Antibody substitutions at the surface of Veg protein

The target was Veg protein from Eubacteriales, possibly a single domain of it: MEKVKTIASIKNDIQRHVGEKVTLKANGGRKKILVNDGIIDSVYPSIFVIRLKNDTQRTVTYSYSDVLTKTVQLVFPARI

The starting binder was an antibody Fv: VH: QVQLVESGPGRVKPSQTLSLTCTVSGDSGSIDDYLWNWIRQPAGKELEWIGRIYDGEFTRYNPSLKSRVTISVDRSKNEFSLTLNSVTAADTAVYFCGRQVRPTRLAYWGQGTLVTVSS VL: AIQMTQSPSTLSASVGDRVTITCRASQDVSSLLAWYQQKPGKAPKLLIYDASSLESGVPTRFSGSGSGTEFTLTISSLQPDDFASYYCQQSNGGGTFGRGTKVEIK

This is the structural model for those sequences.
């Protein structure tokens, strides 16, 4: 029996990776899928912030709902 | 049993650059798998986080120091370093390096090295 | 920048006392908070991570609680080895430390 994803479980997963590398895949409009590398910068009750690799001053913000609906997908590196 | 050791000059003149190296030894794993921190503490005062580096390239700095700070990694030497430009007497402190796993688990610290800024 | 308000700044206590130290964050840090012990001339030692998780090798008389903006460190029965300074640190978008609490013998 698969465990149902919830907003709370998604937030808990993301907060364990604050400060760590993430690859994000998001709809960029105009039928584009944007793939970016960055780090999870911070978490808040409804949203989280990623700092992008290609510009350390640039951040993007997503809701946990965006992850739940797969509007954005997060891939964390494997730990060895 | 990872071990971290800070090294560098004990004294730096005002307006010069402070440079420290943290040497990582023991069963350290890959330097790229951890978050590497610098922290400082002036005598009798609070701990101040300086910044950290992950994967040799993802840096995060204390905003109050950001304009003067660079943290970098030398993978070939298993070291990471701190550069702090334009020092003043306010930069006199014990400087610690640390290894972090997860966002809050900064479990391994060096013993610290005193840097005095004086003429 | 997130500011951490730690209280009290100094606390006098006797062996066997229950000791409570608090940290308040200026904004939500979720559970991304750690507690450290520091003795003079030594590096800080991690006690608690993720607000309430006990670091390996730390005595069970230490416990942490809280989330969001309010956090506590509790020592259930103070021991002679526990006279030290204690610091909290948030890790939600940085790494700000509290100003510390010195626990002294009464």
């Amino acid at each position: 029996m698969e465990k149902v994803k919830t907003i709370a479980s998604i937030k808990n997963d993301i907060q364990r990776h604050v400060g760590e590398k993430v690859t994000l895949k998001a709809n960029g409009g105009r039928k584009k899928i944007l793939v970016n590398d960055g780090i999870i910068d911070s978490v808040y009750p409804s949203i989280f912030v990623i700092r992008l690799k290609n510009d350390t001053q640039r951040t993007v913000t997503y809701s946990y709902s965006d992850v739940l609906t797969k509007t954005v997908q997060l891939v964390f590196p494997a730990r060895i | 049993q990872v071990q971290l050791v800070e090294s560098g000059p004990g004294r730096v003149k005002p307006s010069q650059t402070l440079s420290l190296t943290c040497t990582v030894s023991g069963d350290s794993g890959s330097i790229d798998d951890y978050l590497w921190n610098w922290i400082r503490q002036p005598a009798g005062k609070e701990l101040e986080w300086i910044g950290r580096i992950y994967d040799g390239e993802f840096t995060r700095y204390n905003p109050s120091l950001k304009s003067r700070v660079t943290i970098s990694v030398d993978r070939s030497k298993n070291e990471f370093s701190l550069t702090l430009n334009s020092v003043t007497a306010a930069d006199t402190a014990v400087y610690f390096c640390g290894r972090q796993v997860r966002p809050t688990r900064l479990a391994y610290w060096g013993q610290g090295t005193l840097v005095t800024v004086s003429s | 920048a997130i500011q951490m308000t730690q209280s009290p700044s100094t606390l006098s206590a006797s062996v066997g006392d229950r000791v409570t130290i608090t940290c308040r964050a200026s904004q939500d840090v979720s559970s991304l908070l750690a507690w450290y012990q520091q003795k003079p001339g030594k590096a800080p030692k991690l006690l608690i991570y993720d607000a309430s998780s006990l670091e390996s090798g730390v005595p069970t008389r230490f416990s942490g609680s809280g989330s969001g903006t309010e956090f506590t460190l509790t020592i259930s029965s103070l021991q002679p080895d526990d006279f030290a300074s204690y610091y909290c640190q948030q890790s939600n978008g940085g790494g700000t430390f509290g100003r510390g609490t010195k626990v002294e013998i009464k």

The site centered on the target's Gly19–Lys21 and Gly38–Val43 strand segments, flanked by helical Gln15 and Arg16 and by loops carrying Val18, Pro45 and Lys53. Residues are numbered sequentially along each chain, not by an antibody scheme. All structures and binding outcomes were computed, not measured. Each variant was compared with the best design up to that point, called the parent sequence.

Variant 1. Heavy-chain p.Leu35Asn replaced a CDR-H1 leucine resting on target Gly19, and heavy-chain p.Thr104Pro changed a CDR-H3 residue with no steady target contact. The pair was predicted to be favorable for binding and became the parent sequence. Asn35 hydrogen-bonded to the backbone of Gly19, while Pro104 made no steady contact. Glycine leaves its backbone accessible, which may suit an amide, although proline could also have helped by stiffening its loop.

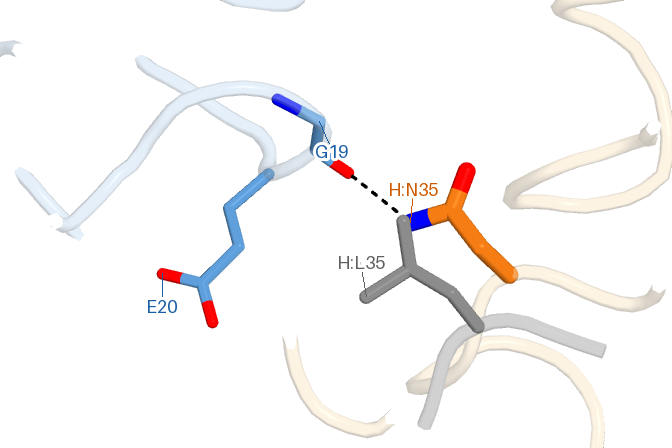
Heavy-chain p.Leu35Asn is shown beside target Gly19 and Glu20, with the old side chain gray, the new one orange and target residues blue. Here and below, any dashes link polar atoms that lie close in one sampled model; the text goes by what most predictions agree on, which may be fewer bonds.

Variant 2. Heavy-chain p.Thr59Pro and light-chain p.Gly95Thr altered residues without steady target contacts, while light-chain p.Asp28Leu replaced an aspartate lying against target Pro45. Due to these substitutions, the modelled interaction was reinforced, and all three were carried forward. Leu28 kept the Pro45 contact, Pro59 grazed target Thr56, and Thr95 found no steady partner. Leucine plausibly suited the nonpolar proline ring better than a carboxylate, but its contribution was not isolated.

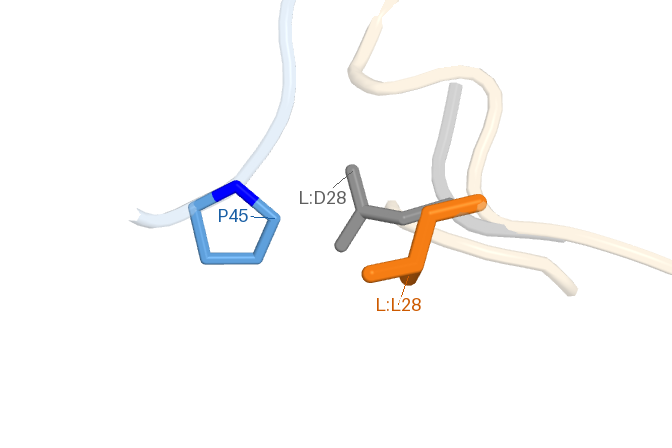
Light-chain p.Asp28Leu is shown next to target Pro45.

Variant 3. Heavy-chain p.Glu57Lys and p.Arg60Ser changed CDR-H2 residues that formed salt bridges with target Lys53 and Asp41, respectively. Light-chain p.Ser30Ala replaced a serine hydrogen-bonded to the target's Val43 backbone. Against the parent sequence, this variant lost heavily on predicted affinity. Lys57 put a positive charge near Lys53, Ser60 only brushed target Arg51, and Ala30 leaned on target Gln15. Losing both ion pairs while adding a repulsion was the likely cause.

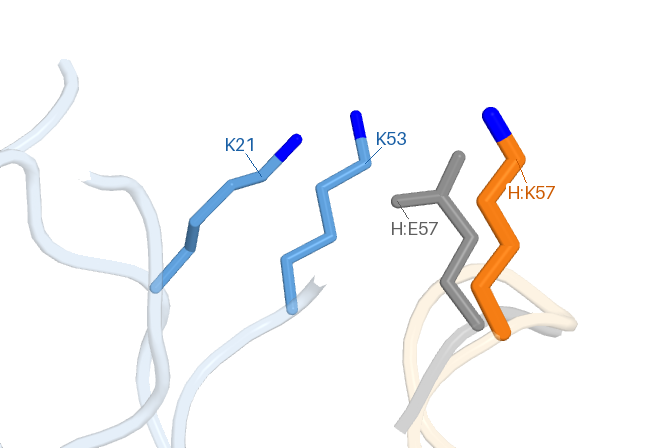
Heavy-chain p.Glu57Lys is shown with target Lys21 and Lys53.

Variant 4. Heavy-chain p.Glu57Asn and p.Arg60Gln put neutral amides at the same two salt bridges, and light-chain p.Leu32Thr replaced a leucine packed against target Val18. The combination impaired predicted binding. Gln60 hydrogen-bonded to target Asp41, but Asn57 scarcely reached target Lys53, and Thr32 only grazed target Gln15. The setback was smaller than in variant 3, perhaps because a bond to Asp41 survived and no new repulsion arose.

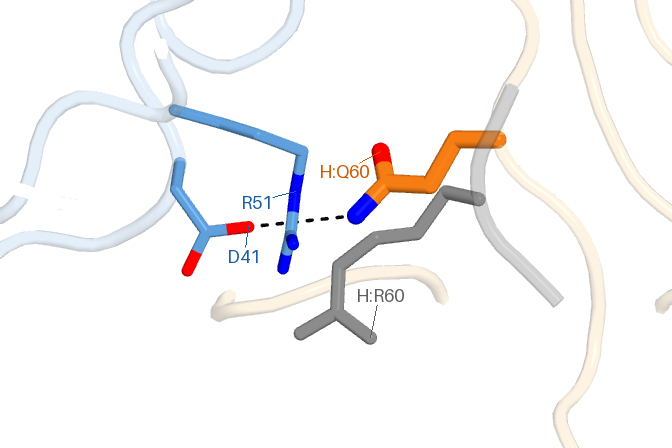
Heavy-chain p.Arg60Gln is shown with target Asp41 and Arg51.

Variant 5. Heavy-chain p.Pro103Asp replaced a proline lying on target Gly19, and light-chain p.Ser91Asn a serine just touching target Val18. Light-chain p.Asn92Ala removed a CDR-L3 amide that packed against target Ser42 and Val43 and hydrogen-bonded to the latter's backbone. Built from the parent sequence, this variant was predicted to be much the weaker binder. No reliable binding arrangement emerged. Alanine cannot make that side-chain hydrogen bond, but any of the three changes might have been responsible.

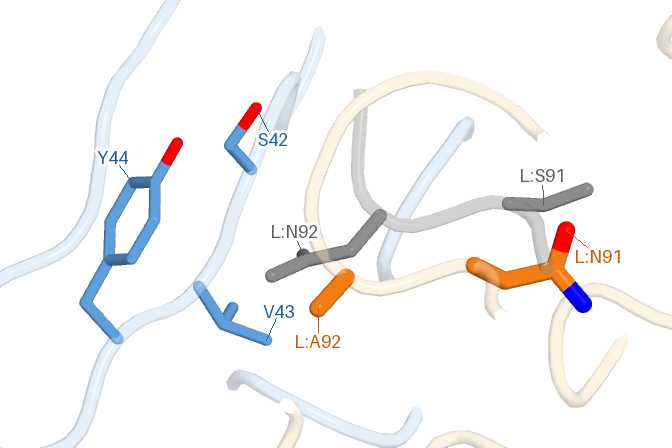
Light-chain p.Asn92Ala and p.Ser91Asn are shown near target Ser42, Val43 and Tyr44.

Variant 6. Heavy-chain p.Phe58Asn removed a ring covering target Lys21, Gly38, Ile39 and Lys53, and heavy-chain p.Pro59Thr reverted the proline that grazed target Thr56. With both in place, computed binding was far weaker than for the parent sequence. Asn58 retained only Ile39, and Thr59 had no steady contact. A small amide probably could not cover the nonpolar surface offered by isoleucine, glycine and the lysines' carbon chains.

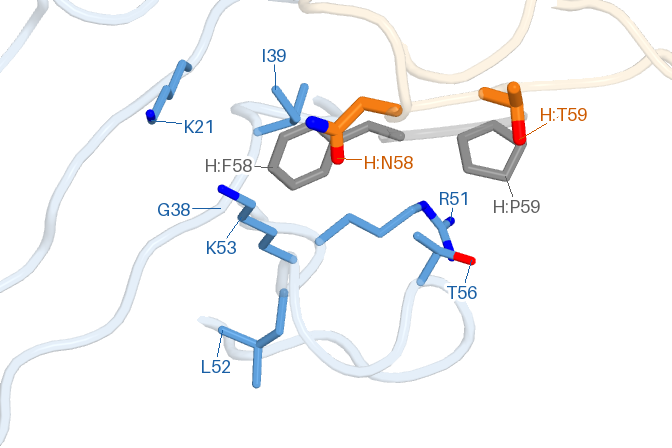
Heavy-chain p.Phe58Asn and p.Pro59Thr are shown with target residues including Lys21, Gly38, Ile39 and Lys53.

Variant 7. Light-chain p.Asn92Met replaced the amide bonded to the target's Val43 backbone, and light-chain p.Gly93Lys replaced a glycine whose own backbone hydrogen-bonded to that of target Asp41. The pair was predicted to be strongly unfavorable for binding. The complex could not be modelled with confidence. Lysine might have paired with Asp41, but close backbone pairing may have left no room for it, and methionine lacked asparagine's bonding groups.

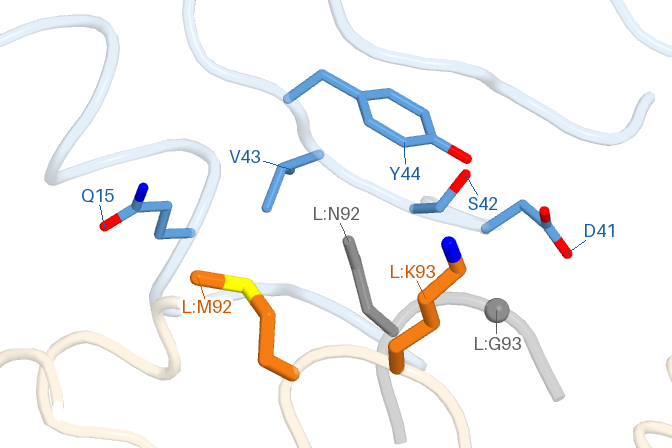
Light-chain p.Asn92Met and p.Gly93Lys are shown with target Gln15 and Asp41 through Tyr44.

Variant 8. Heavy-chain p.Val101Ile enlarged a residue just touching target Gly19 and Glu20. Light-chain p.Leu32Tyr and p.Gly93Asp changed the residues that met target Val18 and the Asp41 backbone, respectively. Due to these substitutions, the predicted interaction was severely undermined. The antibody's placement became uncertain. Crowding by tyrosine and repulsion between Asp93 and target Asp41 were both plausible, though neither was established.

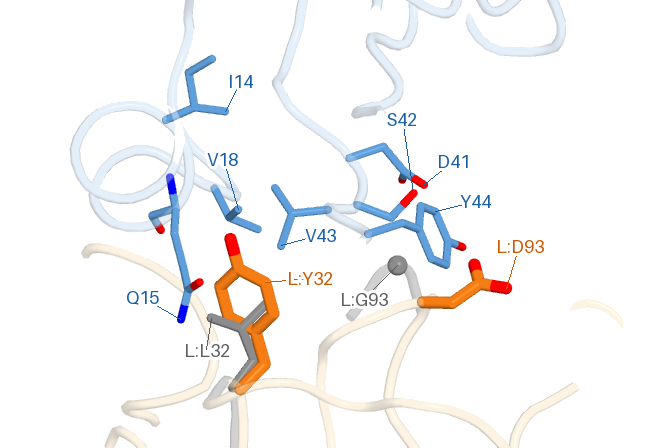
Light-chain p.Leu32Tyr and p.Gly93Asp are laid onto the parent sequence's pose, near target Gln15, Val18 and Asp41.

Variant 9. Light-chain p.Asn92Leu and p.Gly93Ala put nonpolar residues at the positions bonded to the backbones of target Val43 and Asp41. Against the parent sequence, this variant lost by a wide margin on predicted affinity. No dependable pose was found. Leucine is close to asparagine in size and alanine adds only a methyl, suggesting that this spot needed the amide, glycine's compactness and flexibility, or both.

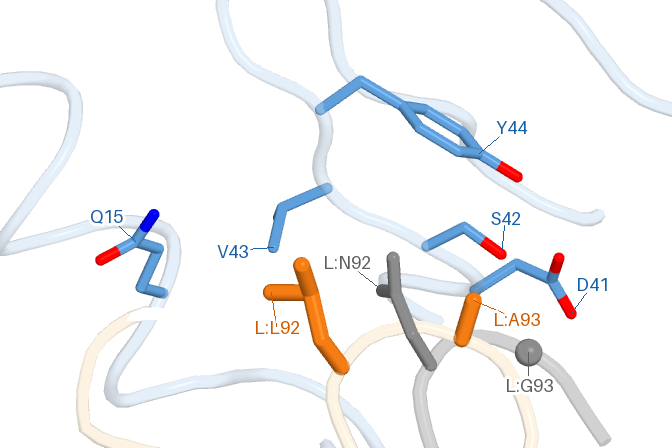
Light-chain p.Asn92Leu and p.Gly93Ala are shown beside target Asp41, Ser42 and Val43.

Variant 10. Heavy-chain p.Asn35Tyr and light-chain p.Asn92Pro replaced the asparagines hydrogen-bonded to the backbones of target Gly19 and Val43, respectively. Together they greatly impaired modelled binding. The antibody adopted a different pose, with Tyr35 resting on target Glu20 and bonding to the target's Lys21 backbone, while Pro92 merely brushed target Gln15. Proline donates no hydrogen bond, so CDR-L3 may have lost its hold on the strand.

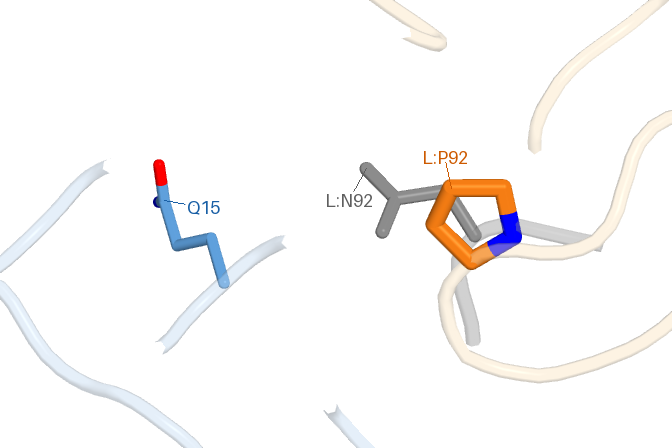
Light-chain p.Asn92Pro is shown near target Gln15, with the parent binder laid onto the variant's pose.

Variant 11. Heavy-chain p.Phe58Glu replaced the ring spanning target Lys21, Gly38, Ile39 and Lys53, and heavy-chain p.Pro59Leu changed its neighbor near target Thr56. This variant was expected to be a far weaker binder than the parent sequence. Glu58 touched Ile39 and Lys53 but formed no salt bridge, and Leu59 made no steady contact. The lysines seemingly served Phe58 as a packing surface, although, as in variant 6, losing Pro59 could also have mattered.

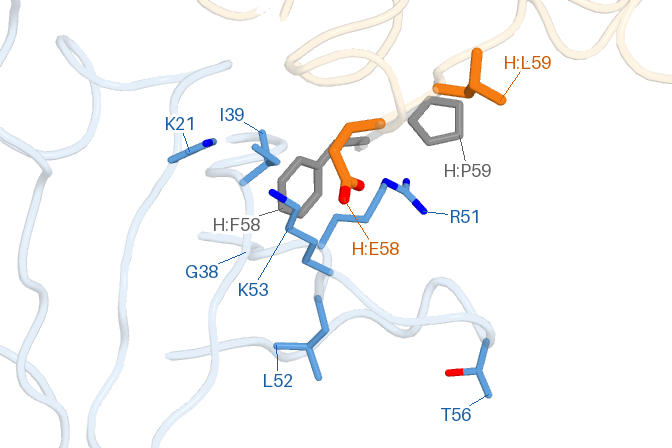
Heavy-chain p.Phe58Glu and p.Pro59Leu are shown with target residues including Lys21, Gly38, Ile39 and Lys53.

Variant 12. Heavy-chain p.Gln100Thr changed a CDR-H3 residue with no steady target contact, and light-chain p.Ser31Thr a serine that only just reached target Gln15. With both in place, predicted binding was stronger, and this became the parent sequence. Thr31 hydrogen-bonded to Gln15, perhaps because branching steadied its hydroxyl. Thr100 still made no steady contact, but heavy-chain Arg102 gained a hydrogen bond to target His17, and heavy-chain Pro103 moved from target Gly19 to Arg16. Either substitution could have supplied the gain.

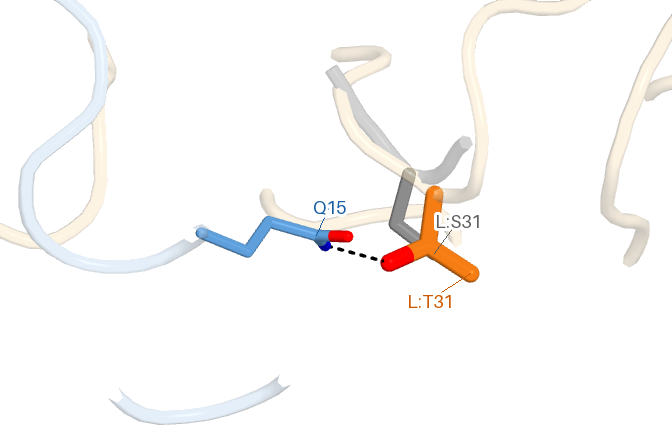
Light-chain p.Ser31Thr is shown beside target Gln15.

Variant 13. Heavy-chain p.Phe58Val shrank the residue on target Gly38, Ile39 and Lys53, while light-chain p.Leu32Tyr enlarged the one now against target Gln15 and Val18. The pair was computed to be highly unfavorable for binding. No trustworthy complex resulted. Valine may have covered too little surface despite being nonpolar, or tyrosine may have been too bulky.

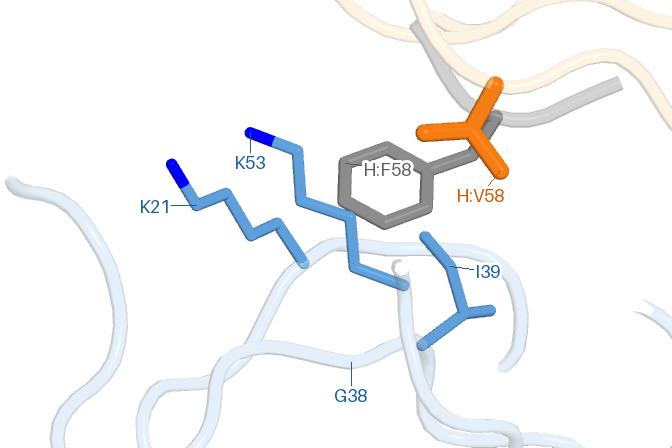
Heavy-chain p.Phe58Val is laid onto the parent sequence's pose, with target Lys21, Gly38, Ile39 and Lys53.

Variant 14. Heavy-chain p.Phe58Tyr added a hydroxyl to the ring over target Ile39. Light-chain p.Leu32His replaced the leucine on target Gln15 and Val18, and light-chain p.Asn92Leu the amide bonded to target Val43. Due to these substitutions, the predicted interaction was badly undermined. The binding geometry was left unresolved. Since position 92 had also changed in several earlier large losses, this said little about the conservative tyrosine substitution.

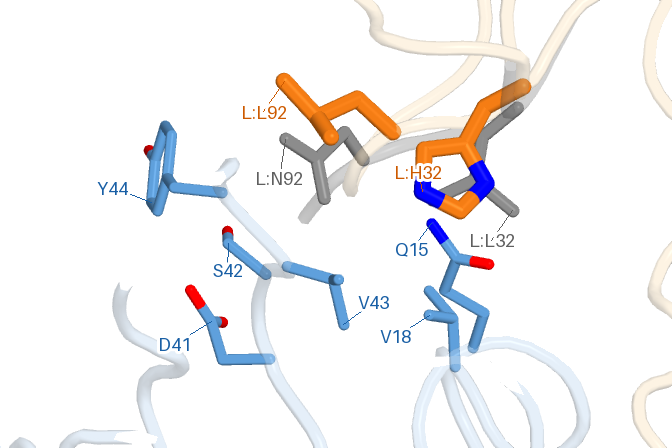
Light-chain p.Asn92Leu and p.Leu32His are shown with target Gln15, Val18 and Asp41 through Tyr44.

Variant 15. Heavy-chain p.Asp33Gly replaced an aspartate that packed against target Arg79 and bonded to it through the binder's backbone. Light-chain p.Ser30Gln lengthened a serine now hydrogen-bonded to target Gln15. This variant roughly tied on predicted affinity, and the parent sequence was kept. Gly33 preserved the backbone bond, which needs no side chain. Gln30 bonded to the target's Val43 backbone and packed against Val43 and Tyr44, possibly offsetting the lost contacts.

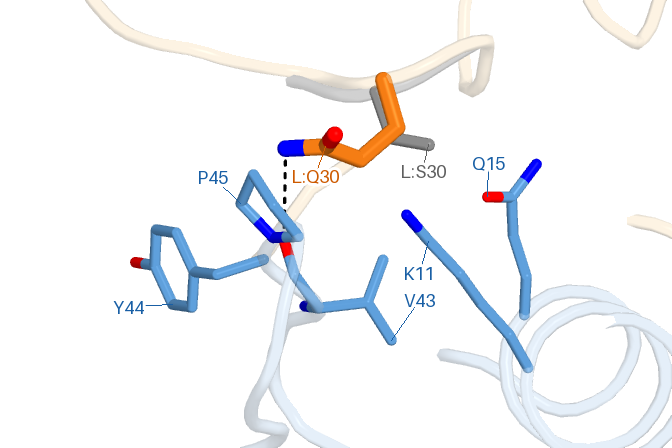
Light-chain p.Ser30Gln is shown with target residues including Gln15, Val43 and Tyr44.

Variant 16. Heavy-chain p.Asp33Leu changed the contact with target Arg79, and light-chain p.Leu32Tyr the one with target Gln15 and Val18. Heavy-chain p.Arg102Asn shortened an arginine that lay on target Arg16, hydrogen-bonded to His17 and formed a salt bridge with Glu20. The combination sharply impaired predicted binding. No convincing pose remained. Asparagine lacked arginine's reach and charge, but Tyr32, present in two earlier large losses, was also a suspect.

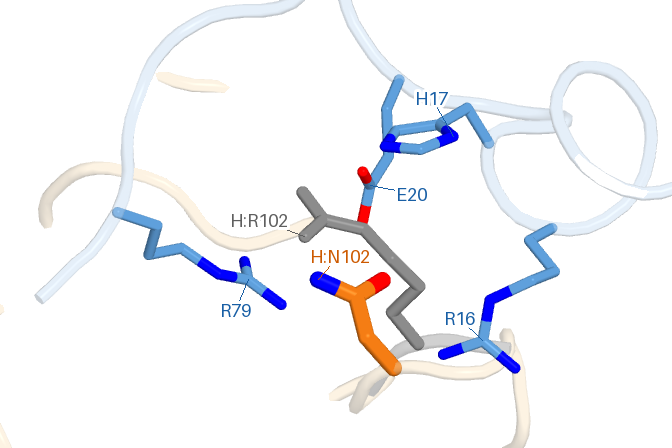
Heavy-chain p.Arg102Asn is laid onto the parent sequence's pose, with target Arg16, His17, Glu20 and Arg79.

Variant 17. Heavy-chain p.Asp33Gln, p.Asn35Phe and p.Pro103Leu replaced residues contacting target Arg79, the Gly19 backbone and Arg16, respectively. This variant was predicted to be neither clearly stronger nor weaker, so the parent sequence stayed. Gln33 hydrogen-bonded to the backbones of target Ala78 and Ile80, Phe35 packed on target Gly19 and Glu20, and Leu103 met target Val18. These contacts may have compensated for the loss of Asn35's bond and of heavy-chain Arg102's bonds to target His17 and Glu20.

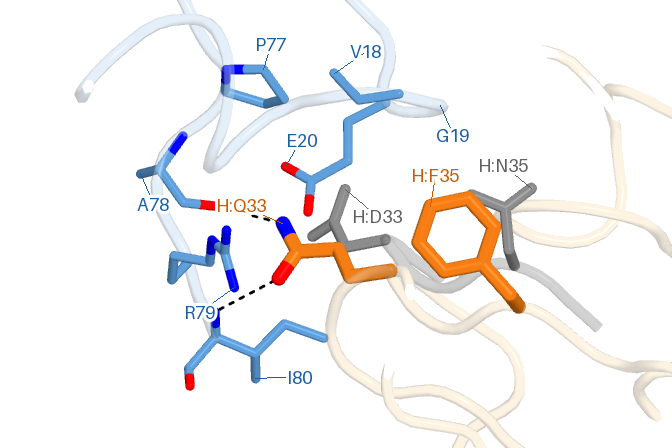
Heavy-chain p.Asp33Gln and p.Asn35Phe are shown with target residues including Gly19, Glu20, Ala78, Arg79 and Ile80.

The best design overall was variant 12, which had a confidently modelled interface and was predicted to bind far better than the start. It carried heavy-chain p.Leu35Asn, p.Thr59Pro, p.Gln100Thr and p.Thr104Pro, with light-chain p.Asp28Leu, p.Ser31Thr and p.Gly95Thr.

Its sequence was: VH: QVQLVESGPGRVKPSQTLSLTCTVSGDSGSIDDYNWNWIRQPAGKELEWIGRIYDGEFPRYNPSLKSRVTISVDRSKNEFSLTLNSVTAADTAVYFCGRTVRPPRLAYWGQGTLVTVSS VL: AIQMTQSPSTLSASVGDRVTITCRASQLVSTLLAWYQQKPGKAPKLLIYDASSLESGVPTRFSGSGSGTEFTLTISSLQPDDFASYYCQQSNGGTTFGRGTKVEIK

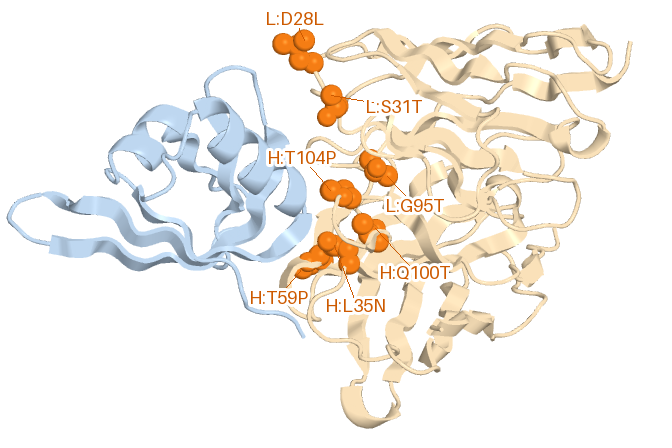
The final complex is shown with the target pale blue, the binder pale orange and side chains that differ from the start as orange spheres.

Because substitutions always came in groups, no position was tested alone. The predictions nevertheless favored keeping light-chain Asn92 and Gly93, an amide and a glycine bonded to the target's Asp41–Val43 backbone. They also favored a broad ring at heavy-chain Phe58 over target Gly38 and Ile39, with heavy-chain Glu57 and Arg60 opposite the charges of target Lys53 and Asp41.

Around this core, the favored design offered leucines at light-chain 28 and 32 to target Pro45 and Val18, and a hydroxyl at light-chain 31 to target Gln15. Heavy-chain 35 met target Gly19 with an amide, and heavy-chain Arg102 reached target His17 and Glu20, though variant 17 suggested that other contacts could stand in for these. Heavy-chain 33 and 103 and light-chain 30 also tolerated some alternatives. The predictions argued against replacing light-chain Asn92 or Gly93, putting a ring at light-chain 32, shrinking heavy-chain Phe58, or removing the CDR-H2 salt bridges.